User: The target is a DUF2147 domain-containing protein.

Target sequence: MIGRTIAAGLAVAFSFLPSQAQPQHRLPSGYKWGRCLLVVSGQTRISGRCSYQIEKGGDFNIQGPRQVFAGIDYPDTNSGAGEMSKDYWAVVYKDGDFWEGYGNSDIRATHGEPGDWGELRREGACYIGKDVRVCLWR

Starting binder: MSAARFFLFMILYAPASLVGKFMRRVEEKAGDLSLEELEFIYNGVANEVKNYPDDSEEGIAYYEALERLQKLIDKKKA

Computed backbone of the complex, before any changes:
Amino acid sequence: MIGRTIAAGLAVAFSFLPSQAQPQHRLPSGYKWGRCLLVVSGQTRISGRCSYQIEKGGDFNIQGPRQVFAGIDYPDTNSGAGEMSKDYWAVVYKDGDFWEGYGNSDIRATHGEPGDWGELRREGACYIGKDVRVCLWR
Amino acid sequence: MSAARFFLFMILYAPASLVGKFMRRVEEKAGDLSLEELEFIYNGVANEVKNYPDDSEEGIAYYEALERLQKLIDKKKA
């Protein structure tokens, strides 16, 4: 006669532990979450979740998920020499009959390099140049 | 206000050599921008320029942008 079986299964009530979802910053007016691909010179800089804004005429910007341009907060207080970007970003704009773009080459840079992305050809959701692919899925 | 945020992003994140081009876009669309939107762009550039020496490429470009924005604001108020 052996066996005190105490099945001490602690049912841990996880209802009081929040899911480990990180708080999401509210997007400023005009910004939305989407999915992006940003490849520059063979380097994948954004692949997956991104924020974006599109203007009339189809010009747009994208930012990787770790950075969101907050608008009012950004121009007011935090754009100085000590402020750094937290993710890759890009701008794509139409210039005459073709598309052009710029973005940061260092993940921490707050200014785009005067790089030569050249003429971008639109192909579906993507804007494609010699060494650049920018895609936005809304 | 979303148009103003877009233009401000475009200008402030651009290389200095492109700021003039993007100011031309603002000027071309100024009839569709409200006074509040123009002032938002102005204030954003005015705050950013403080971070650059006056004789830097960024300083020069941003001061020129502020002069152009002031003209648009004055015209909108007329």

Model: All the structures and binding effects discussed here are computed predictions, not measurements.

User: The first mutant is R5S/K21R. The binder's R5 rests on the target's Y31, and its K21 forms salt bridges with target D95 and E100. What happens?

Model: The pair is predicted to be harmless but no gain, so the start remains the working design. S5 hydrogen-bonds to target Q53, while R21 keeps both salt bridges and adds a hydrogen bond to target Y93. Preserving the positive charge probably makes the swap at 21 easy to accept.

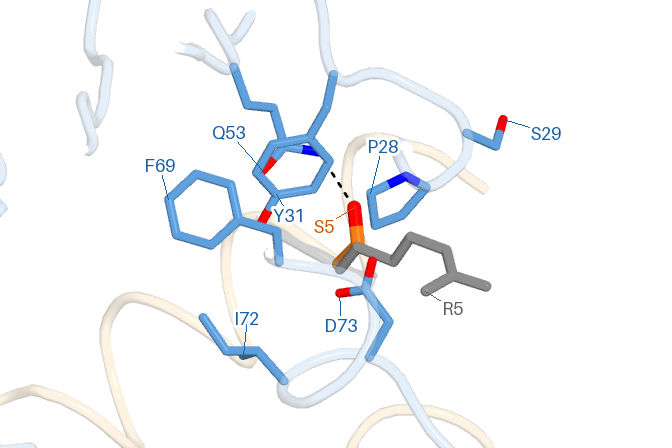
R5S near target Y31 and Q53, with the old side chain gray, the new one orange and target residues blue. Here and below, any dashes link polar atoms that lie close in one sampled model; the description keeps to bonds found in a majority of the models.

User: What about L12I/Y13F/A14E/P15M? The backbones of L12 and Y13 bond to target H111 and G112. Y13 also touches target W89, A14 meets Y102, and P15 lies against Y102 and G112 through P114.

Model: This is predicted to be very harmful. No reliable bound arrangement emerges, so there are no new contacts to read. Losing the rigid proline may loosen the loop after helix 1, though any of the swaps could contribute.

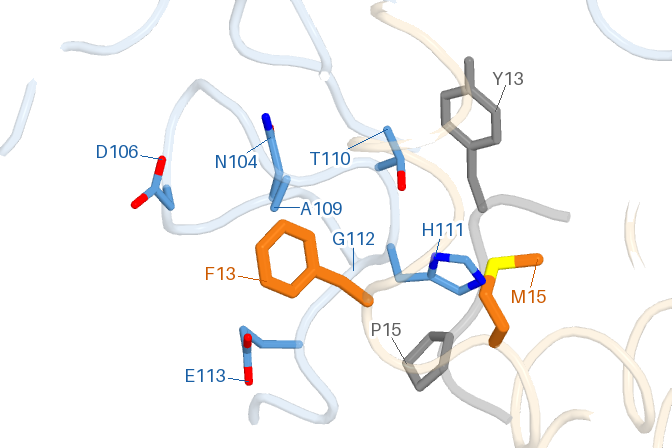
P15M and Y13F overlaid on the working design's pose, near target H111, G112 and E113.

User: L12W/Y13F/P15I/N51S changes three of those residues again, plus N51, which grazes target A81. How does it fare?

Model: It too is predicted to be severely harmful, and the binder cannot be placed with confidence. Both mutants alter positions 12, 13 and 15, suggesting that something in this stretch sets the fit.

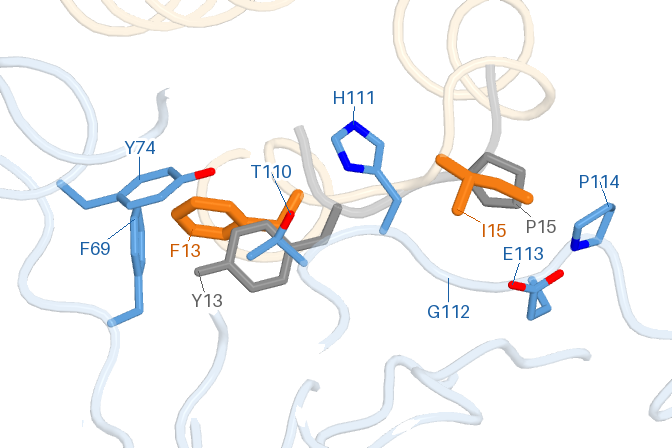
Y13F and P15I overlaid on the working design's pose, near target T110 through P114.

User: And S2D/R25K? The S2 backbone bonds to target Q53. R25 pairs with target D59, leans on Y93 and bonds to the K94 backbone.

Model: These swaps are predicted to be helpful, and both enter the working design. D2 keeps the backbone bond, adds a hydrogen bond to target S29 and touches G30, while K25 preserves the arginine's contacts. The added polar contact may explain the gain, but neither swap is tested alone.

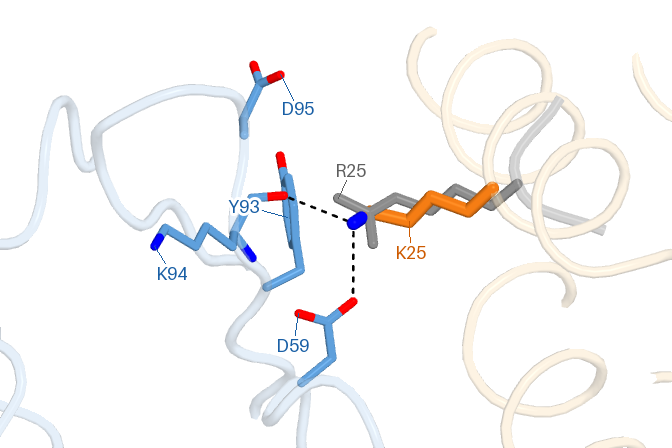
R25K beside target D59, Y93 and K94.

User: D2E/Y13R replaces that aspartate along with Y13, which rests on target W89 and bonds to the backbones of A70 and G112. What follows?

Model: The change is predicted to be harmless, with no advantage, and is not kept. R13 gains a salt bridge to target D73 and retains the W89 and G112 contacts, but E2 loses the bonds to target S29 and Q53. Gain and loss may cancel.

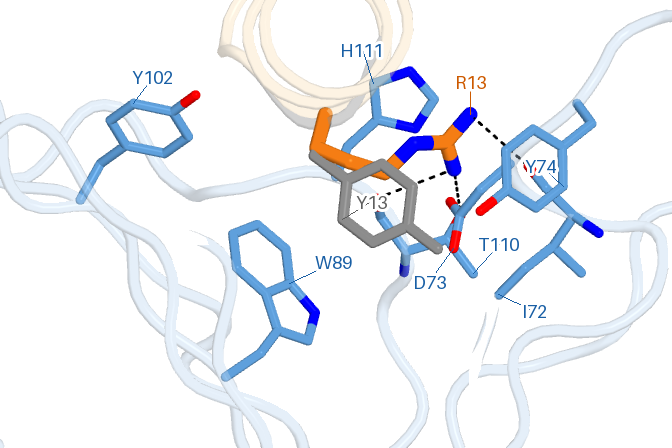
Y13R near target D73, W89 and T110.

User: How about F6Y/L12K/Y13F/L18F? F6 lies across target Q53, E55, D59 and F60, L12 skims T110 and H111, Y13 sits on W89, and L18 meets Y102.

Model: The combination is predicted to be very harmful. The new side chains keep similar partners, although F13 lacks the bond to target A70 and binder D2 loses its hydrogen bonds. Extra bulk at 6 or 18 might unseat the helices, but the contacts do not fully explain so large a drop.

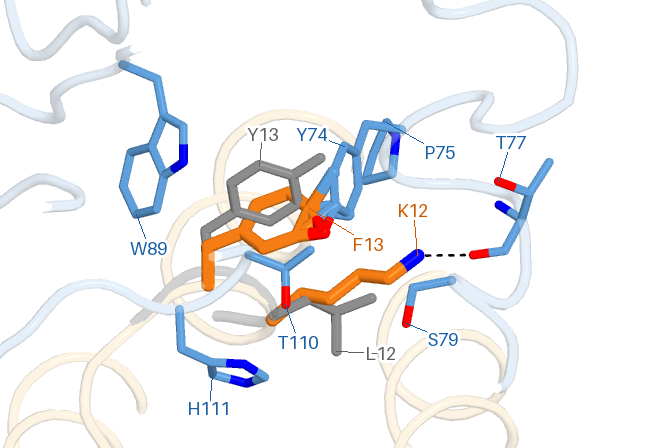
Y13F and L12K near target W89, T110 and H111.

User: What does L18P/E48D do? L18 contacts target Y102 from helix 2, and E48 only brushes target H111.

Model: It is predicted to be strongly harmful, leaving no dependable model of the complex. Proline lacks the backbone NH that a helix uses for hydrogen bonding, so a disturbed helix 2 is a plausible cause.

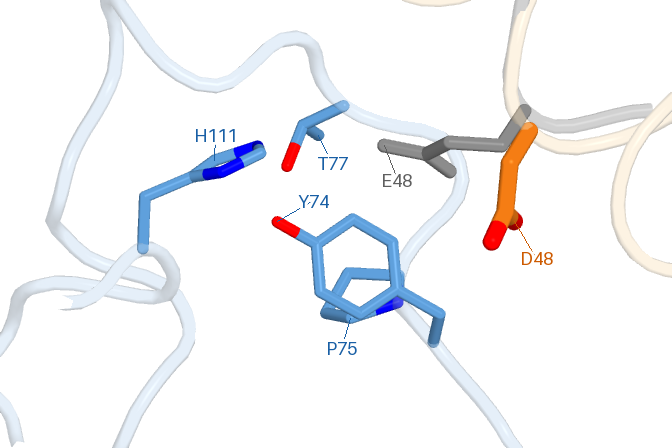
E48D overlaid on the working design's pose, near target T77 and H111.

User: Consider M10L/A14P. M10 lies against target V91 and Y93, with a backbone bond to Y102. A14 touches target Y102, and its backbone bonds to H111.

Model: This pair is predicted to be very harmful. The binder shifts, L10 has no stable contact, and binder L8 takes up target V91 instead. Branched leucine may not reach as methionine does, or P14, although still on target Y102, may distort the loop.

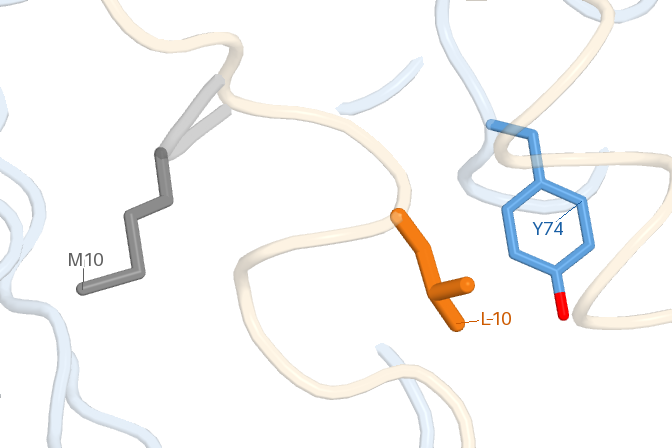
M10L near target Y74, with the old binder overlaid on the new pose.

User: In A4V/D32E, neither original residue has a lasting contact with the target. What is the result?

Model: The mutant is predicted to be harmful. Neither new residue makes a lasting contact either, so the interface offers no explanation. Valine suits helices less well than alanine, which could matter in helix 1.

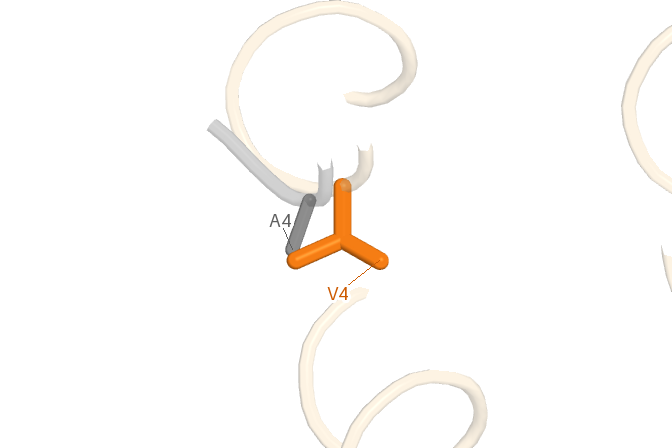
A4V, with no target residue near enough to be drawn.

User: And F9M/Y13S? F9 covers target N61, Q63 and V91, while Y13 still engages target W89, A70 and G112.

Model: Together they are predicted to be helpful, and the working design takes both. M9 keeps target N61 and V91. S13 retains the contact with target W89 and the backbone bond to G112, and adds a hydrogen bond to Y102. A small hydroxyl side chain may suit this spot, though its share of the gain is unknown.

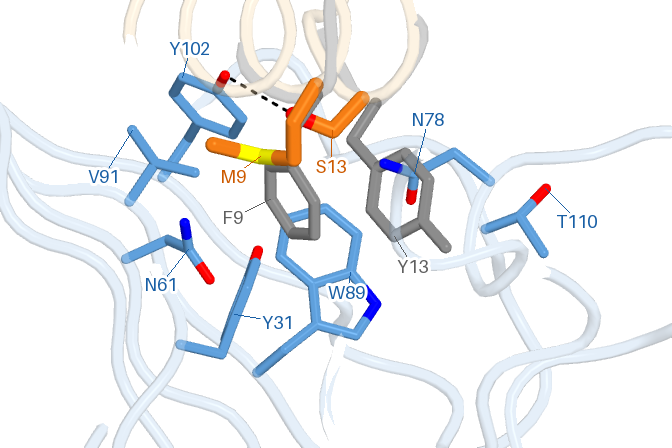
Y13S and F9M among target N61, W89, V91 and Y102.

User: What of D2S/M9G/L12P/K21L? D2 bonds to target S29 and Q53, M9 touches N61 and V91, L12 lightly meets H111 and its surroundings, and K21 pairs with D95 and E100.

Model: These are predicted to be severely harmful, and no trustworthy placement is found. Glycine and proline could both destabilize helix 1, while leucine cannot replace the lysine's salt bridges.

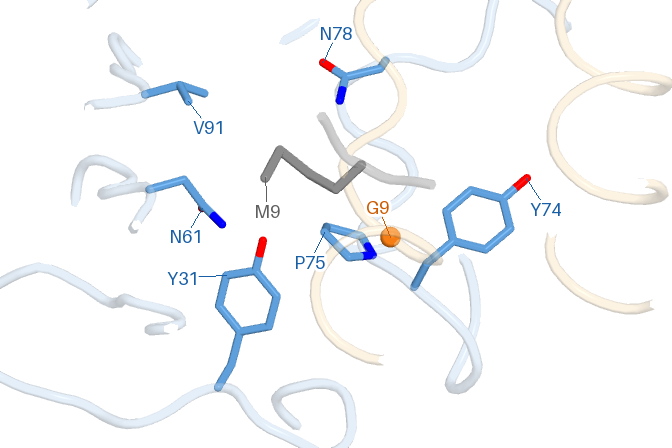
M9G overlaid on the working design's pose, near target N61 and V91.

User: Next is L12A/L18E/F22R/N51Q. L18 and F22 both press on target Y93 and Y102, whereas L12 and N51 make only glancing contacts.

Model: The set is predicted to be very harmful. A12 touches target Y74 and R22 still reaches both tyrosines, but E18 loses them and brings a negative charge close to target E100. Repulsion and poorer hydrophobic cover of the rings are likely contributors.

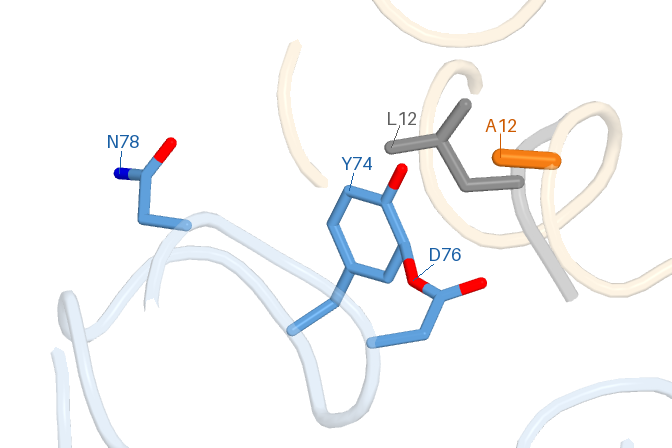
L12A near target Y74, D76 and N78.

User: How does S13H/K25Y/N51S/Y52H compare? S13 meets target W89, Y102 and G112, and K25 holds target D59, Y93 and K94. N51 grazes target G80, and Y52 bonds to H111.

Model: It is predicted to be highly harmful. H13 trades the bond to target Y102 for one to the T110 backbone. Y25 hardly reaches target D59, and H52 loses the bond to H111. The missing salt bridge and hydrogen bonds may all count.

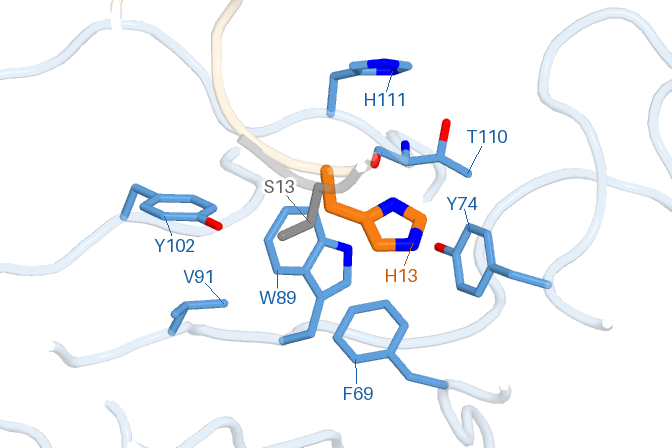
S13H among target F69, W89, Y102 and T110.

User: What about F6Q/M10Y? F6 spans target Q53, E55, D59 and F60, and M10 rests on Y93 with its backbone bonded to Y102.

Model: This one is predicted to be harmful. Q6 keeps only target Q53 and E55, while Y10 leaves Y93 for N61 and V91. Glutamine probably covers these strands less well than a flat ring does.

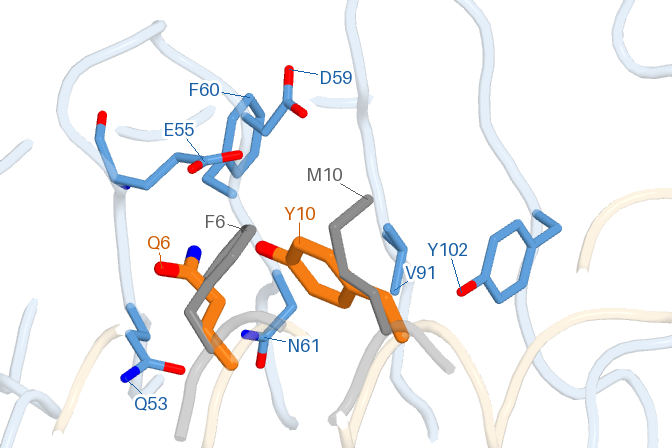
M10Y and F6Q near target Q53, E55, N61 and V91.

User: F6D/L18Y changes the same phenylalanine, plus the leucine lying on target Y93 and Y102. What is expected?

Model: The swaps are predicted to be very harmful. D6 sits close to the acidic target residues E55 and D59, which probably repel it. Y18 only skims target Y93, so lost packing may add to the cost.

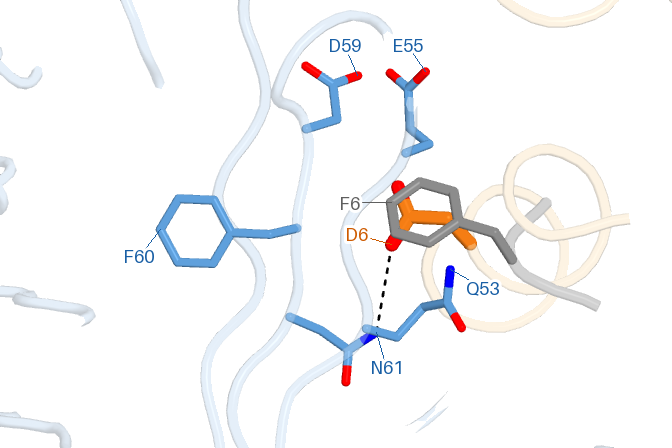
F6D beside target E55, D59 and F60.

User: And S13L/K25Y? S13 hydrogen-bonds to target Y102 beside W89, and K25 forms the salt bridge with target D59.

Model: This mutant is predicted to be strongly harmful. L13 stays on target W89 without bonding to Y102, Y25 offers D59 only a hydrogen bond, and binder L18 leaves both target tyrosines. The charge at 25 may matter, but both K25Y mutants also remove S13, so the effects cannot be separated.

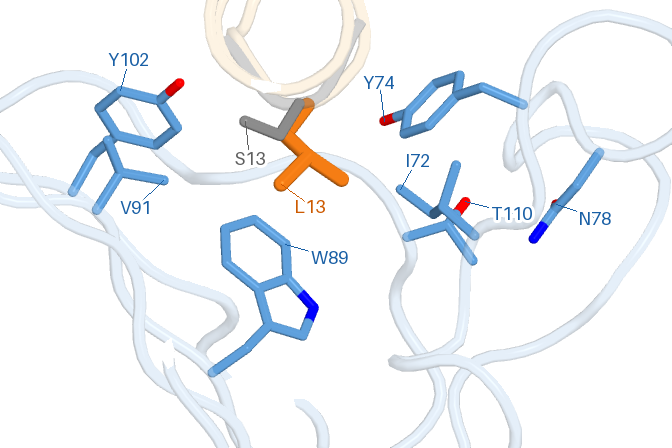
S13L near target W89, V91 and Y102.

User: What happens with M9F/F22I/F40V/E48R? M9 touches target N61 and V91, and F22 sits on Y93 and Y102. F40 has no stable contact, and E48 brushes target N78, S79 and H111.

Model: The combination is predicted to be helpful and becomes the working design. The restored F9 adds target Y74, P75 and W89, while I22 keeps only Y93. V40 meets target I72, and R48 hydrogen-bonds to T77 and H111. Broader ring packing and arginine's longer reach may both help, though no single swap can be credited.

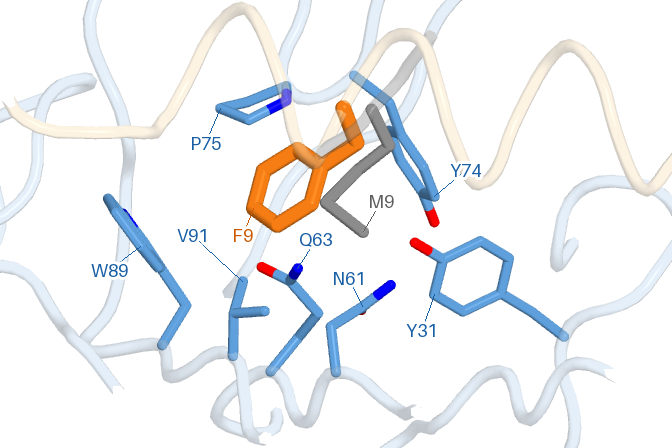
M9F among target N61, Y74, P75, W89 and V91.

User: How about F6R/P15N? F6 still spans target Q53, E55, D59 and F60, and P15 lies along target Y102 and G112 through P114.

Model: The pair is predicted to be harmful and is left out. R6 touches only target Q53 and E55, forming no salt bridge despite the nearby acids, and N15 keeps only target P114. The shapes of the original rings seem to fit better than these polar replacements.

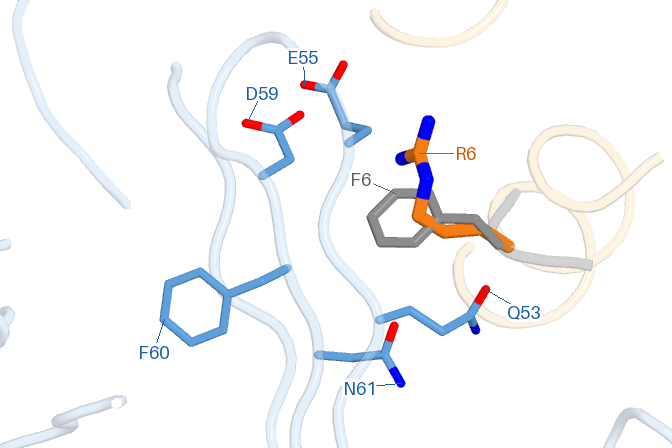
R6 replacing F6 (F6R) near target Q53, E55 and D59.

User: Which design is best overall, and what does this target want?

Model: The best carries S2D/Y13S/F22I/R25K/F40V/E48R, with position 9 back at phenylalanine. It is predicted to bind far better than the start, and its interface is modelled with confidence.

Final sequence: MDAARFFLFMILSAPASLVGKIMRKVEEKAGDLSLEELEVIYNGVANRVKNYPDDSEEGIAYYEALERLQKLIDKKKA

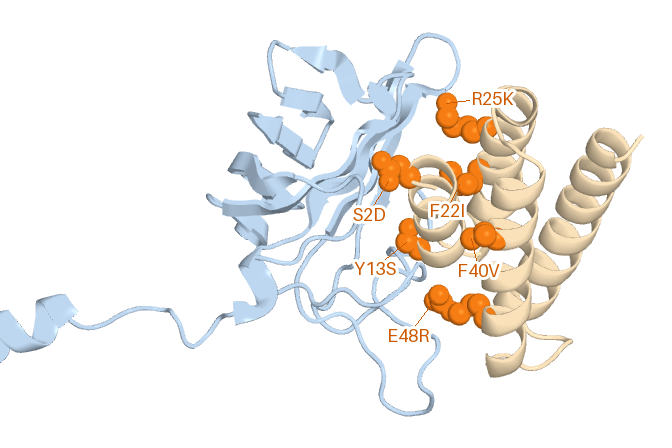
The final complex, with the target pale blue, the binder pale orange and side chains that differ from the start as orange spheres.

The predictions favor a hydrophobic face on helix 1: F6 across the target's strands near F60, F9 against W89 and V91, and M10 on V91 and Y93. They then favor a small polar S13, bonded to target Y102 and G112, and a proline at 15. On helix 2, nonpolar L18 and I22 cover target Y102 and Y93.

Around that core, they favor positive side chains at 21, facing target D95 and E100, and at 25, facing D59. Hydrogen bonds complete the rim, from binder D2 to target S29 and from binder R48 and Y52 to target H111.

They disfavor acids at binder positions 6 and 18, proline or glycine within the contacting helices, loss of the salt bridges, and wholesale changes to positions 12 through 15. Because every mutant combines swaps, each of these preferences remains an inference.